# An antibody Fv against a paraflagellar rod component

The starting design was an antibody Fv that sat across a strand and neighbouring loops of its target, a paraflagellar rod component from Euglenozoa, with the heavy chain making most of the contacts. All structures and binding changes here came from a prediction model's assessment of each variant, not from measurement.

Target: MPNLCASATFNPPVITILGSALREETIKVMEQRIPASVSTSSSPSKEPIKFLFYPNPDHWRMELSQHFCNDLHKSAVFLAIIEALEGEGWNLRASNSTRDNDSGKETTKLFFARNP

Starting design: VH: QVQLVQSGAEVKKPGASVKVSCKASGYSERFPLAHWVRQAPGQGLEWMGRIVIERGETKYAPRLQDRVTMTRDTSTSTVYMELSSLRSEDTAVYYCARSGFNKEAYWGQGTTVTVSS VL: DVVMTQSPLSLPVTLGQPASISCKSSQSLLNDFGLNQLNWFQQRPGQSPRRLIYWASNRLSGVPDRFSGSGSGTDFTLKISRVEAEDVGVYYCMQSYSDLDTFGQGTRLEIK

Predicted complex (target, then binder):
Amino acid sequence: MPNLCASATFNPPVITILGSALREETIKVMEQRIPASVSTSSSPSKEPIKFLFYPNPDHWRMELSQHFCNDLHKSAVFLAIIEALEGEGWNLRASNSTRDNDSGKETTKLFFARNP
Amino acid sequence: QVQLVQSGAEVKKPGASVKVSCKASGYSERFPLAHWVRQAPGQGLEWMGRIVIERGETKYAPRLQDRVTMTRDTSTSTVYMELSSLRSEDTAVYYCARSGFNKEAYWGQGTTVTVSS
Amino acid sequence: DVVMTQSPLSLPVTLGQPASISCKSSQSLLNDFGLNQLNWFQQRPGQSPRRLIYWASNRLSGVPDRFSGSGSGTDFTLKISRVEAEDVGVYYCMQSYSDLDTFGQGTRLEIK
């Protein structure tokens, strides 16, 4: 049964998706919703923020390097991720949050399984 | 159904270069990583390098780094491997493979490159 | 370079009997995500290679359950519980931990 982990580290936000391939439409939904959840300045000429593929291990990575998320922004990011993945049949099974003592960065991991 | 079709066999002299192509037919966007692997006659597999197709980023095996170049043409779904300054030990079957997210990789049929004087 | 060392290099096996192939890496393949970046490939005579196992123990779809992978860190094993005639070929481990993948030397599995 395939499993997937979506991870978000703040701040600035970095989102990774590891474990399984996603449909292009699911990636594009997240590319629209995640930046919109945290945008406080909408310069209309900015390039779209995208997930890029990285190997070893294979994962998608999106960086919102010029953003800072408060608690509501973080919740909005998590909702965008959860709703997009549920739209492809991924159900949230567990979550875990940690804070790096050295950097102070928070990482939340969301673990999904696909319905059979 | 993704299929990888490689360019045909080549015979080269020492010191020449060879460029092997690998074209994906069918929809291959779900396999964003292309590898090149070669196999000398009677020998094992040797990883040569890979290219992240969307970004064009490459990594090459250190032994080949000075002689190998990998490129892609996303408009034709084709990846290329060029090996320069050929030697007799470069005689091998050259395979391309597409993979991603621990899914089954698709392999090309192989391209035989023979380097002889 | 991460060096991958297989043993044995030649493995004659009687049909129906188990087979075991060892693969050792020169460094740990356990990444920060808790994944062992170790793969097993099979190359049947005259064919392109195919992947059997990823993350040390996960079989790809279509791979018979008589194949199993185990191990962690630097030591890995591929087992075939009951060898069949179609299992003849060369088996390779490959690490994908570093951004510079490397294969083991291969283990040639033969019947009898």

Numbering is sequential along each chain. Heavy Pro32, Leu33, Val52 and Arg55 covered the target from Leu52 to Pro55, while heavy Phe101 lay against target Phe53 and Trp60. The light chain met the target loop at Asn56 and Pro57.

## Light CDR1 and the heavy loops

The first candidate put arginine in place of light Leu35, which only grazed target Leu18. It was predicted to be beneficial and became the working design. The arginine found no lasting partner, but elsewhere heavy Ser28 gained a backbone hydrogen bond with target Glu24, and heavy Glu29 settled against target Arg23, near the like-charged Glu88. Any benefit was probably indirect.

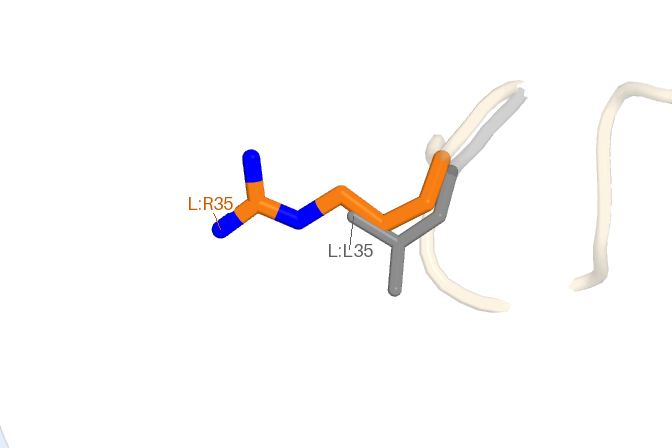
Arginine in place of light Leu35, with the old binder laid onto the new pose; old side chains are gray, new ones orange and target residues blue, though none is near enough to draw here. In every panel, a dashed line is a polar contact in that particular model; the description keeps to bonds found in a majority of the models.

Next came asparagine in place of heavy Lys103, which rested on target Ala21, with arginine in place of light Asn31, which had no stable contact. The pair was a predicted loss. Light Arg31 reached target Asn56, but heavy Asn103 lost Ala21, and the new contacts of heavy Ser28 and Glu29 disappeared. Removing a positive charge near target Asp58 may have hurt, though neither mutation was tested alone.

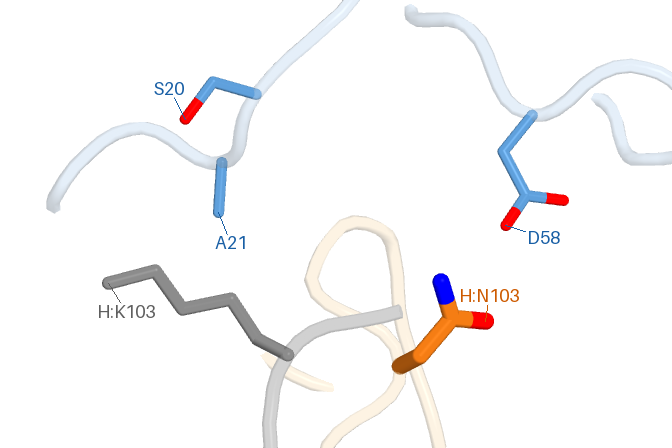
Asparagine in place of heavy Lys103, with target Ser20, Ala21 and Asp58.

Isoleucine in place of heavy Glu29, which touched target Arg23, was combined with aspartate in place of light Phe33, which lay on target Pro57. This was predicted to be deleterious. The isoleucine met target Glu24 and Trp60, but the aspartate held nothing, and heavy Arg30 lost its backbone bond to target Leu22. Aromatic rings stack well on proline, so a small carboxylate was plausibly a poor substitute.

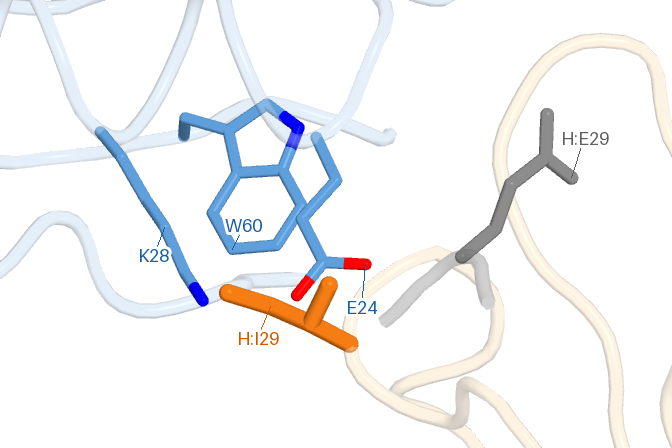
Isoleucine in place of heavy Glu29, with target Glu24, Lys28 and Trp60 and the old binder laid onto the new pose.

Another candidate had threonine in place of heavy Arg30 and glutamate in place of heavy Asn102. On the target, the arginine had bonded to the Leu22 backbone, touched Ile27 and Trp60, and formed salt bridges with Glu24 and Glu31; the asparagine had brushed Asp58. The result was predicted to be neutral and was not kept. Threonine retained Leu22 and Trp60 and added hydrogen bonds to the target backbone, perhaps offsetting the lost salt bridges and the glutamate's closeness to Asp58.

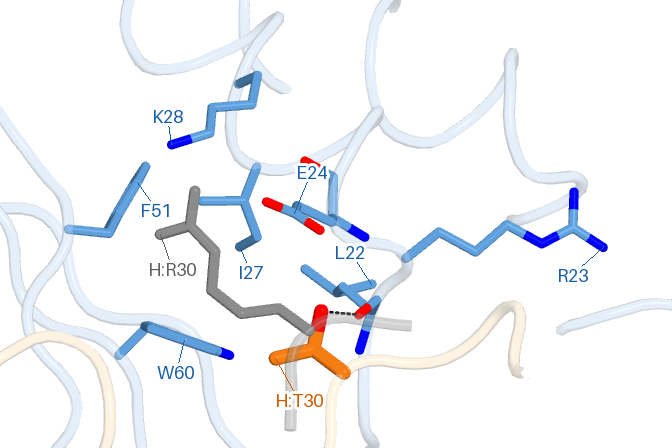
Threonine in place of heavy Arg30, with target Leu22, Glu24, Ile27 and Trp60.

## The CDR3 loops

Methionine in place of heavy Lys103, the neighbour of target Ala21, came with tyrosine in place of light Ser98, which had no firm contact in the working design. The predicted loss was large, and the model could not place the antibody reliably. Lost charge or added bulk could have been responsible, but there were no trustworthy contacts to inspect.

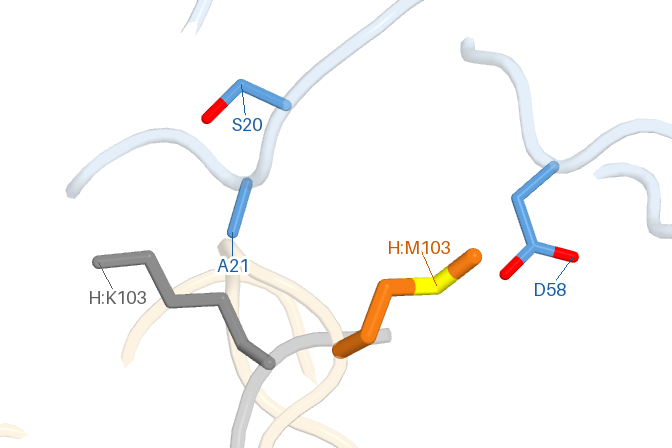
Methionine in place of heavy Lys103, laid onto the earlier pose, with target Ser20, Ala21 and Asp58.

Isoleucine in place of heavy Glu29, beside target Arg23, returned alongside threonine in place of heavy Phe101, which had nestled among target Ser20, Ala21, Phe53, Asp58, His59 and Trp60. Together they were predicted to destabilize the complex. The isoleucine touched target Glu24, Ile27 and Trp60, while the threonine kept only Phe53 and Asp58. Threonine probably underfilled the site, although both isoleucine candidates also lost the backbone bond to target Leu22.

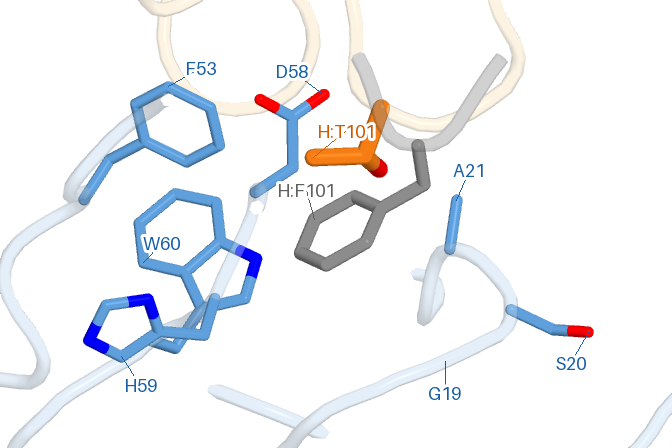
Threonine in place of heavy Phe101, with target Ala21, Phe53, Asp58 and Trp60.

The same site then received tryptophan in place of heavy Phe101, with arginine in place of light Asp99, which skimmed target Pro55 and Asn56. This was predicted to be strongly deleterious and gave no dependable pose. The larger ring may not have fitted, or the charge reversal may have disturbed light CDR3.

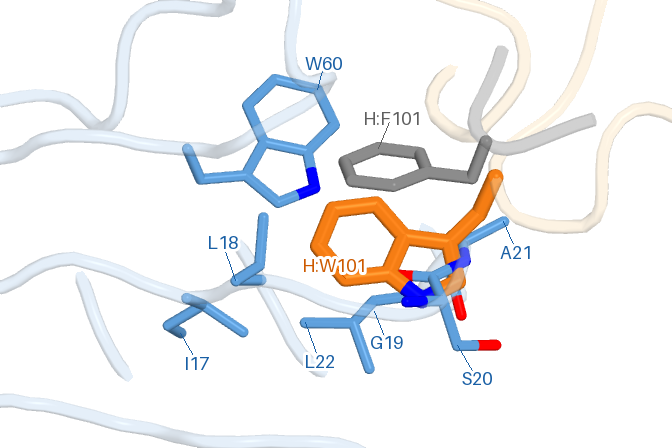
Tryptophan in place of heavy Phe101, laid onto the earlier pose, with target Ile17 through Leu22 and Trp60.

## Around the target's strands

Glutamine in place of heavy Glu54 changed the salt-bridge partner of target Lys50. It was a predicted loss. The glutamine leaned on target Leu52 instead, and heavy Ser28 and Glu29 lost their contacts. Since the two side chains are nearly the same size, the negative charge was probably what mattered.

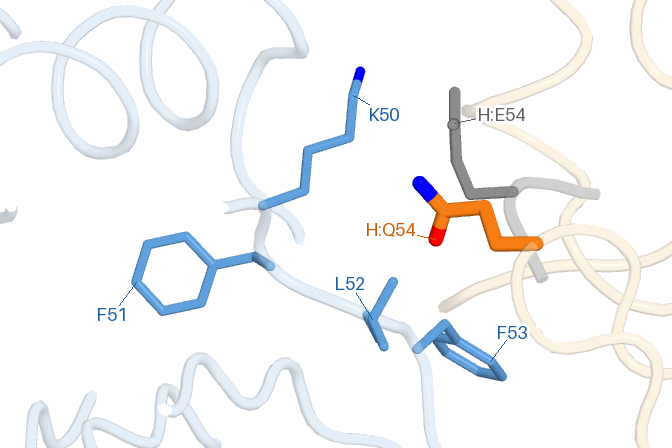
Glutamine in place of heavy Glu54, with target Lys50 through Phe53.

Lysine in place of heavy Phe101, the ring against target Phe53 and Trp60, was paired with phenylalanine in place of light Tyr97, which lightly touched target Asn56. They were predicted to destabilize the complex severely, and no reliable pose emerged. Burying a charge against aromatic residues seemed the likelier problem, but the missing tyrosine hydroxyl could not be excluded.

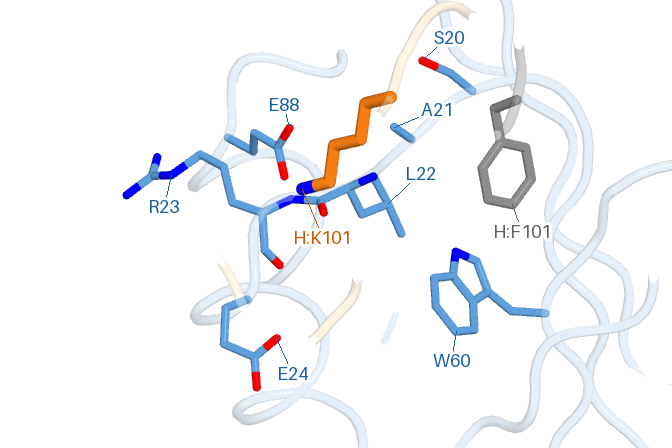
Lysine in place of heavy Phe101, laid onto the earlier pose, with target Ser20 through Glu24, Trp60 and Glu88.

Tyrosine in place of heavy Arg30 revisited the residue bridging target Glu24 and Glu31. It was predicted to be neutral, so the working design stood. Like threonine, tyrosine gave up the salt bridges but kept the backbone bond to target Leu22 and the contact with Trp60, suggesting that charge was dispensable here.

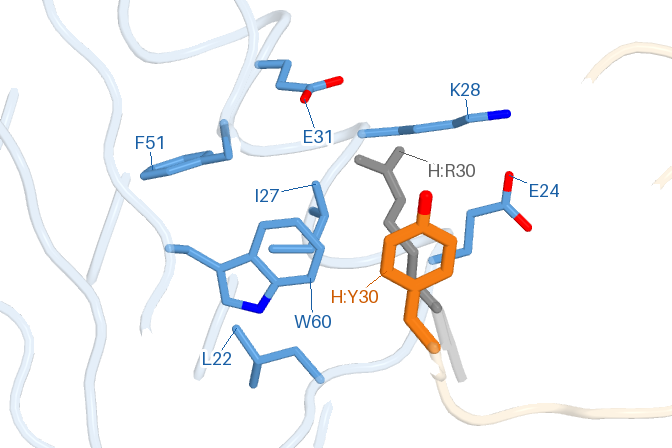
Tyrosine in place of heavy Arg30, with target Leu22, Glu24, Glu31 and Trp60.

Leucine in place of heavy Pro32, which lay against target Phe53 and Trp60, came with arginine in place of heavy Ser99, which had no lasting contact. This was a predicted gain, and both mutations entered the working design. The leucine kept the same aromatic partners, and the arginine formed a salt bridge with target Asp58. The pose shifted, bringing heavy Leu33 and Val52 onto target Pro55. A long, positive side chain apparently reached a carboxylate that serine could not, though this candidate alone could not apportion credit.

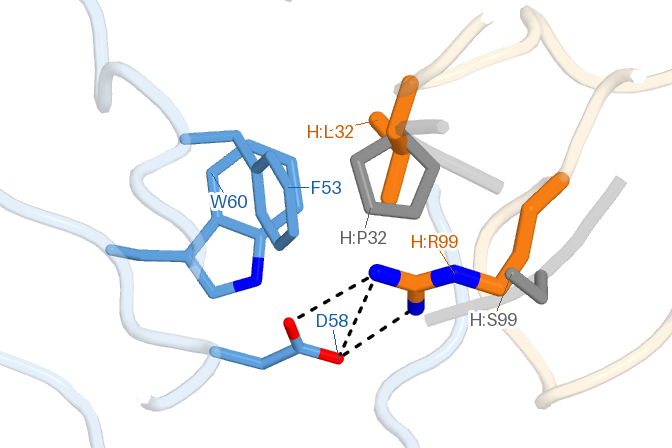
Leucine in place of heavy Pro32 and arginine in place of heavy Ser99, with target Phe53, Asp58 and Trp60.

The next candidate put isoleucine in place of heavy Val52, which sat on target Pro55, and serine in place of heavy Arg55, which lay along target Leu52 and Tyr54 and hydrogen-bonded to the Phe53 backbone. It was predicted to be deleterious. Isoleucine kept Pro55 and added Phe53, whereas serine lost touch with the target. Losing the arginine's packing and hydrogen bond probably outweighed the extra methyl group.

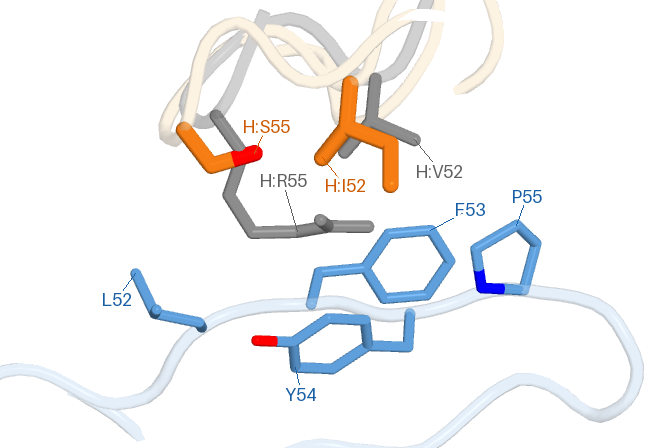
Isoleucine in place of heavy Val52 and serine in place of heavy Arg55, with target Leu52 through Pro55.

## Along heavy CDR3

Leucine in place of heavy Ala105 altered a position with no persistent target contact. It was predicted to stabilize the complex and was carried forward. The leucine had no partner on the target either, so the contacts did not explain the gain; it may have supported the loop's shape.

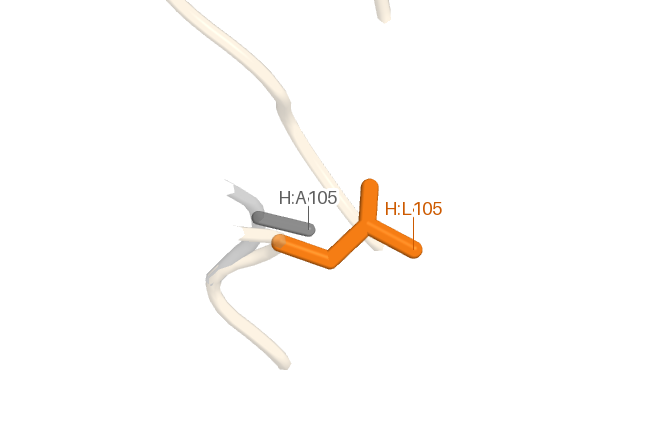
Leucine in place of heavy Ala105, with no target residue close enough to draw.

Glutamate in place of heavy Asn102, by now clear of the target, was then tried alone. The mutation was predicted to be neutral and was left out. The glutamate also stayed clear, which probably made its charge unimportant.

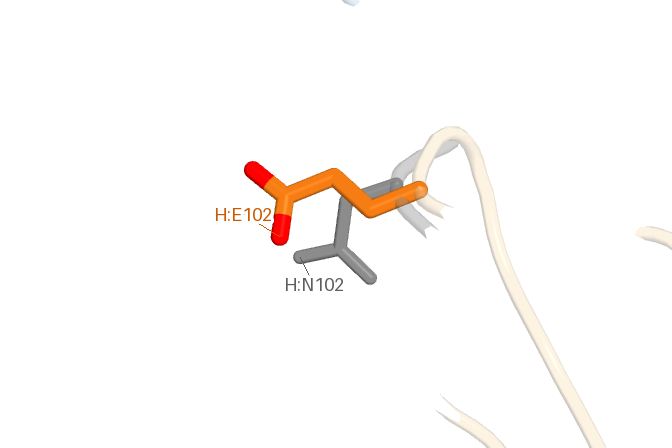
Glutamate in place of heavy Asn102, with no target residue in drawing range.

Serine in place of heavy Arg99 restored the original residue opposite target Asp58, the arginine's salt-bridge partner. This was a predicted loss, so arginine stayed. Serine made no stable contact, and because nothing else was mutated, the result supported a contribution from the arginine itself, most likely through that bridge.

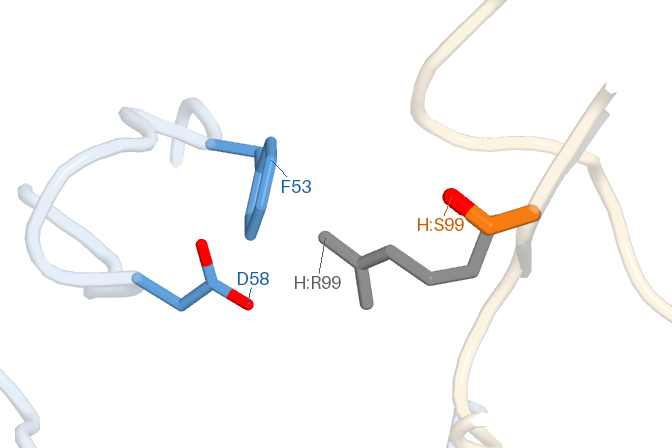
Serine in place of heavy Arg99, with target Phe53 and Asp58.

Glutamate in place of heavy Asn102 was also paired with glutamate in place of light Asp32; neither original residue held the target. The combination was predicted to be neutral and was not adopted. Neither glutamate engaged the target, consistent with tolerant positions outside the contact surface.

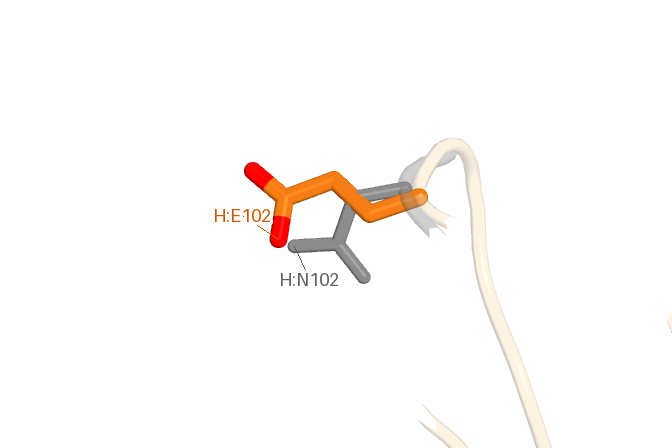
Glutamate in place of heavy Asn102 in the paired candidate, with no target residue near enough to show.

## The whole interface

The best design carried light Arg35 and heavy Leu32, Arg99 and Leu105. It showed a large predicted gain over the start, with a confidently modelled interface.

Final design: VH: QVQLVQSGAEVKKPGASVKVSCKASGYSERFLLAHWVRQAPGQGLEWMGRIVIERGETKYAPRLQDRVTMTRDTSTSTVYMELSSLRSEDTAVYYCARRGFNKELYWGQGTTVTVSS VL: DVVMTQSPLSLPVTLGQPASISCKSSQSLLNDFGRNQLNWFQQRPGQSPRRLIYWASNRLSGVPDRFSGSGSGTDFTLKISRVEAEDVGVYYCMQSYSDLDTFGQGTRLEIK

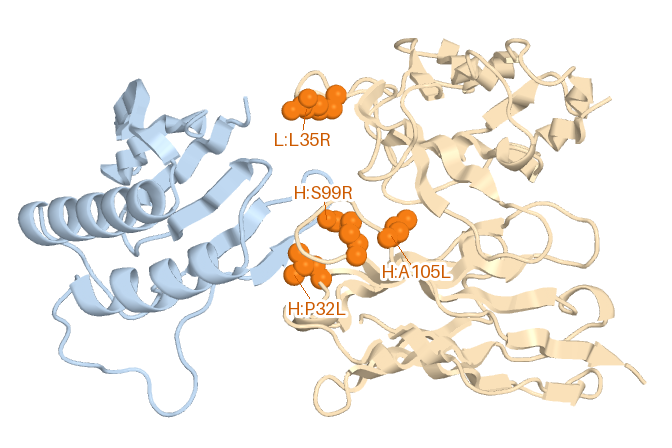
The final complex, with the target pale blue, the binder pale orange and side chains that differ from the start as orange spheres.

The predictions favored a hydrophobic centre flanked by complementary charges. Nonpolar heavy Leu32, Leu33 and Val52 covered target Phe53, Pro55 and Trp60, although the leucine at heavy 32 was never tested alone. Heavy Phe101 ended against target Arg23, Glu24 and Trp60, and light Phe33 covered target Pro57. The clearest evidence supported an acid at heavy 54 for target Lys50 and a long basic residue at heavy 99 for target Asp58, which heavy Lys103 also bridged. Light Arg35 and heavy Leu105 were favored without direct contacts, while heavy 30 and 102 tolerated the substitutions tried.

The predictions argued against removing the charges at heavy 54 and 99. Less certainly, because the evidence came from paired mutations, they also disfavored shortening heavy Arg55, neutralizing heavy Lys103, putting isoleucine at heavy 29, or replacing the phenylalanines at heavy 101 and light 33.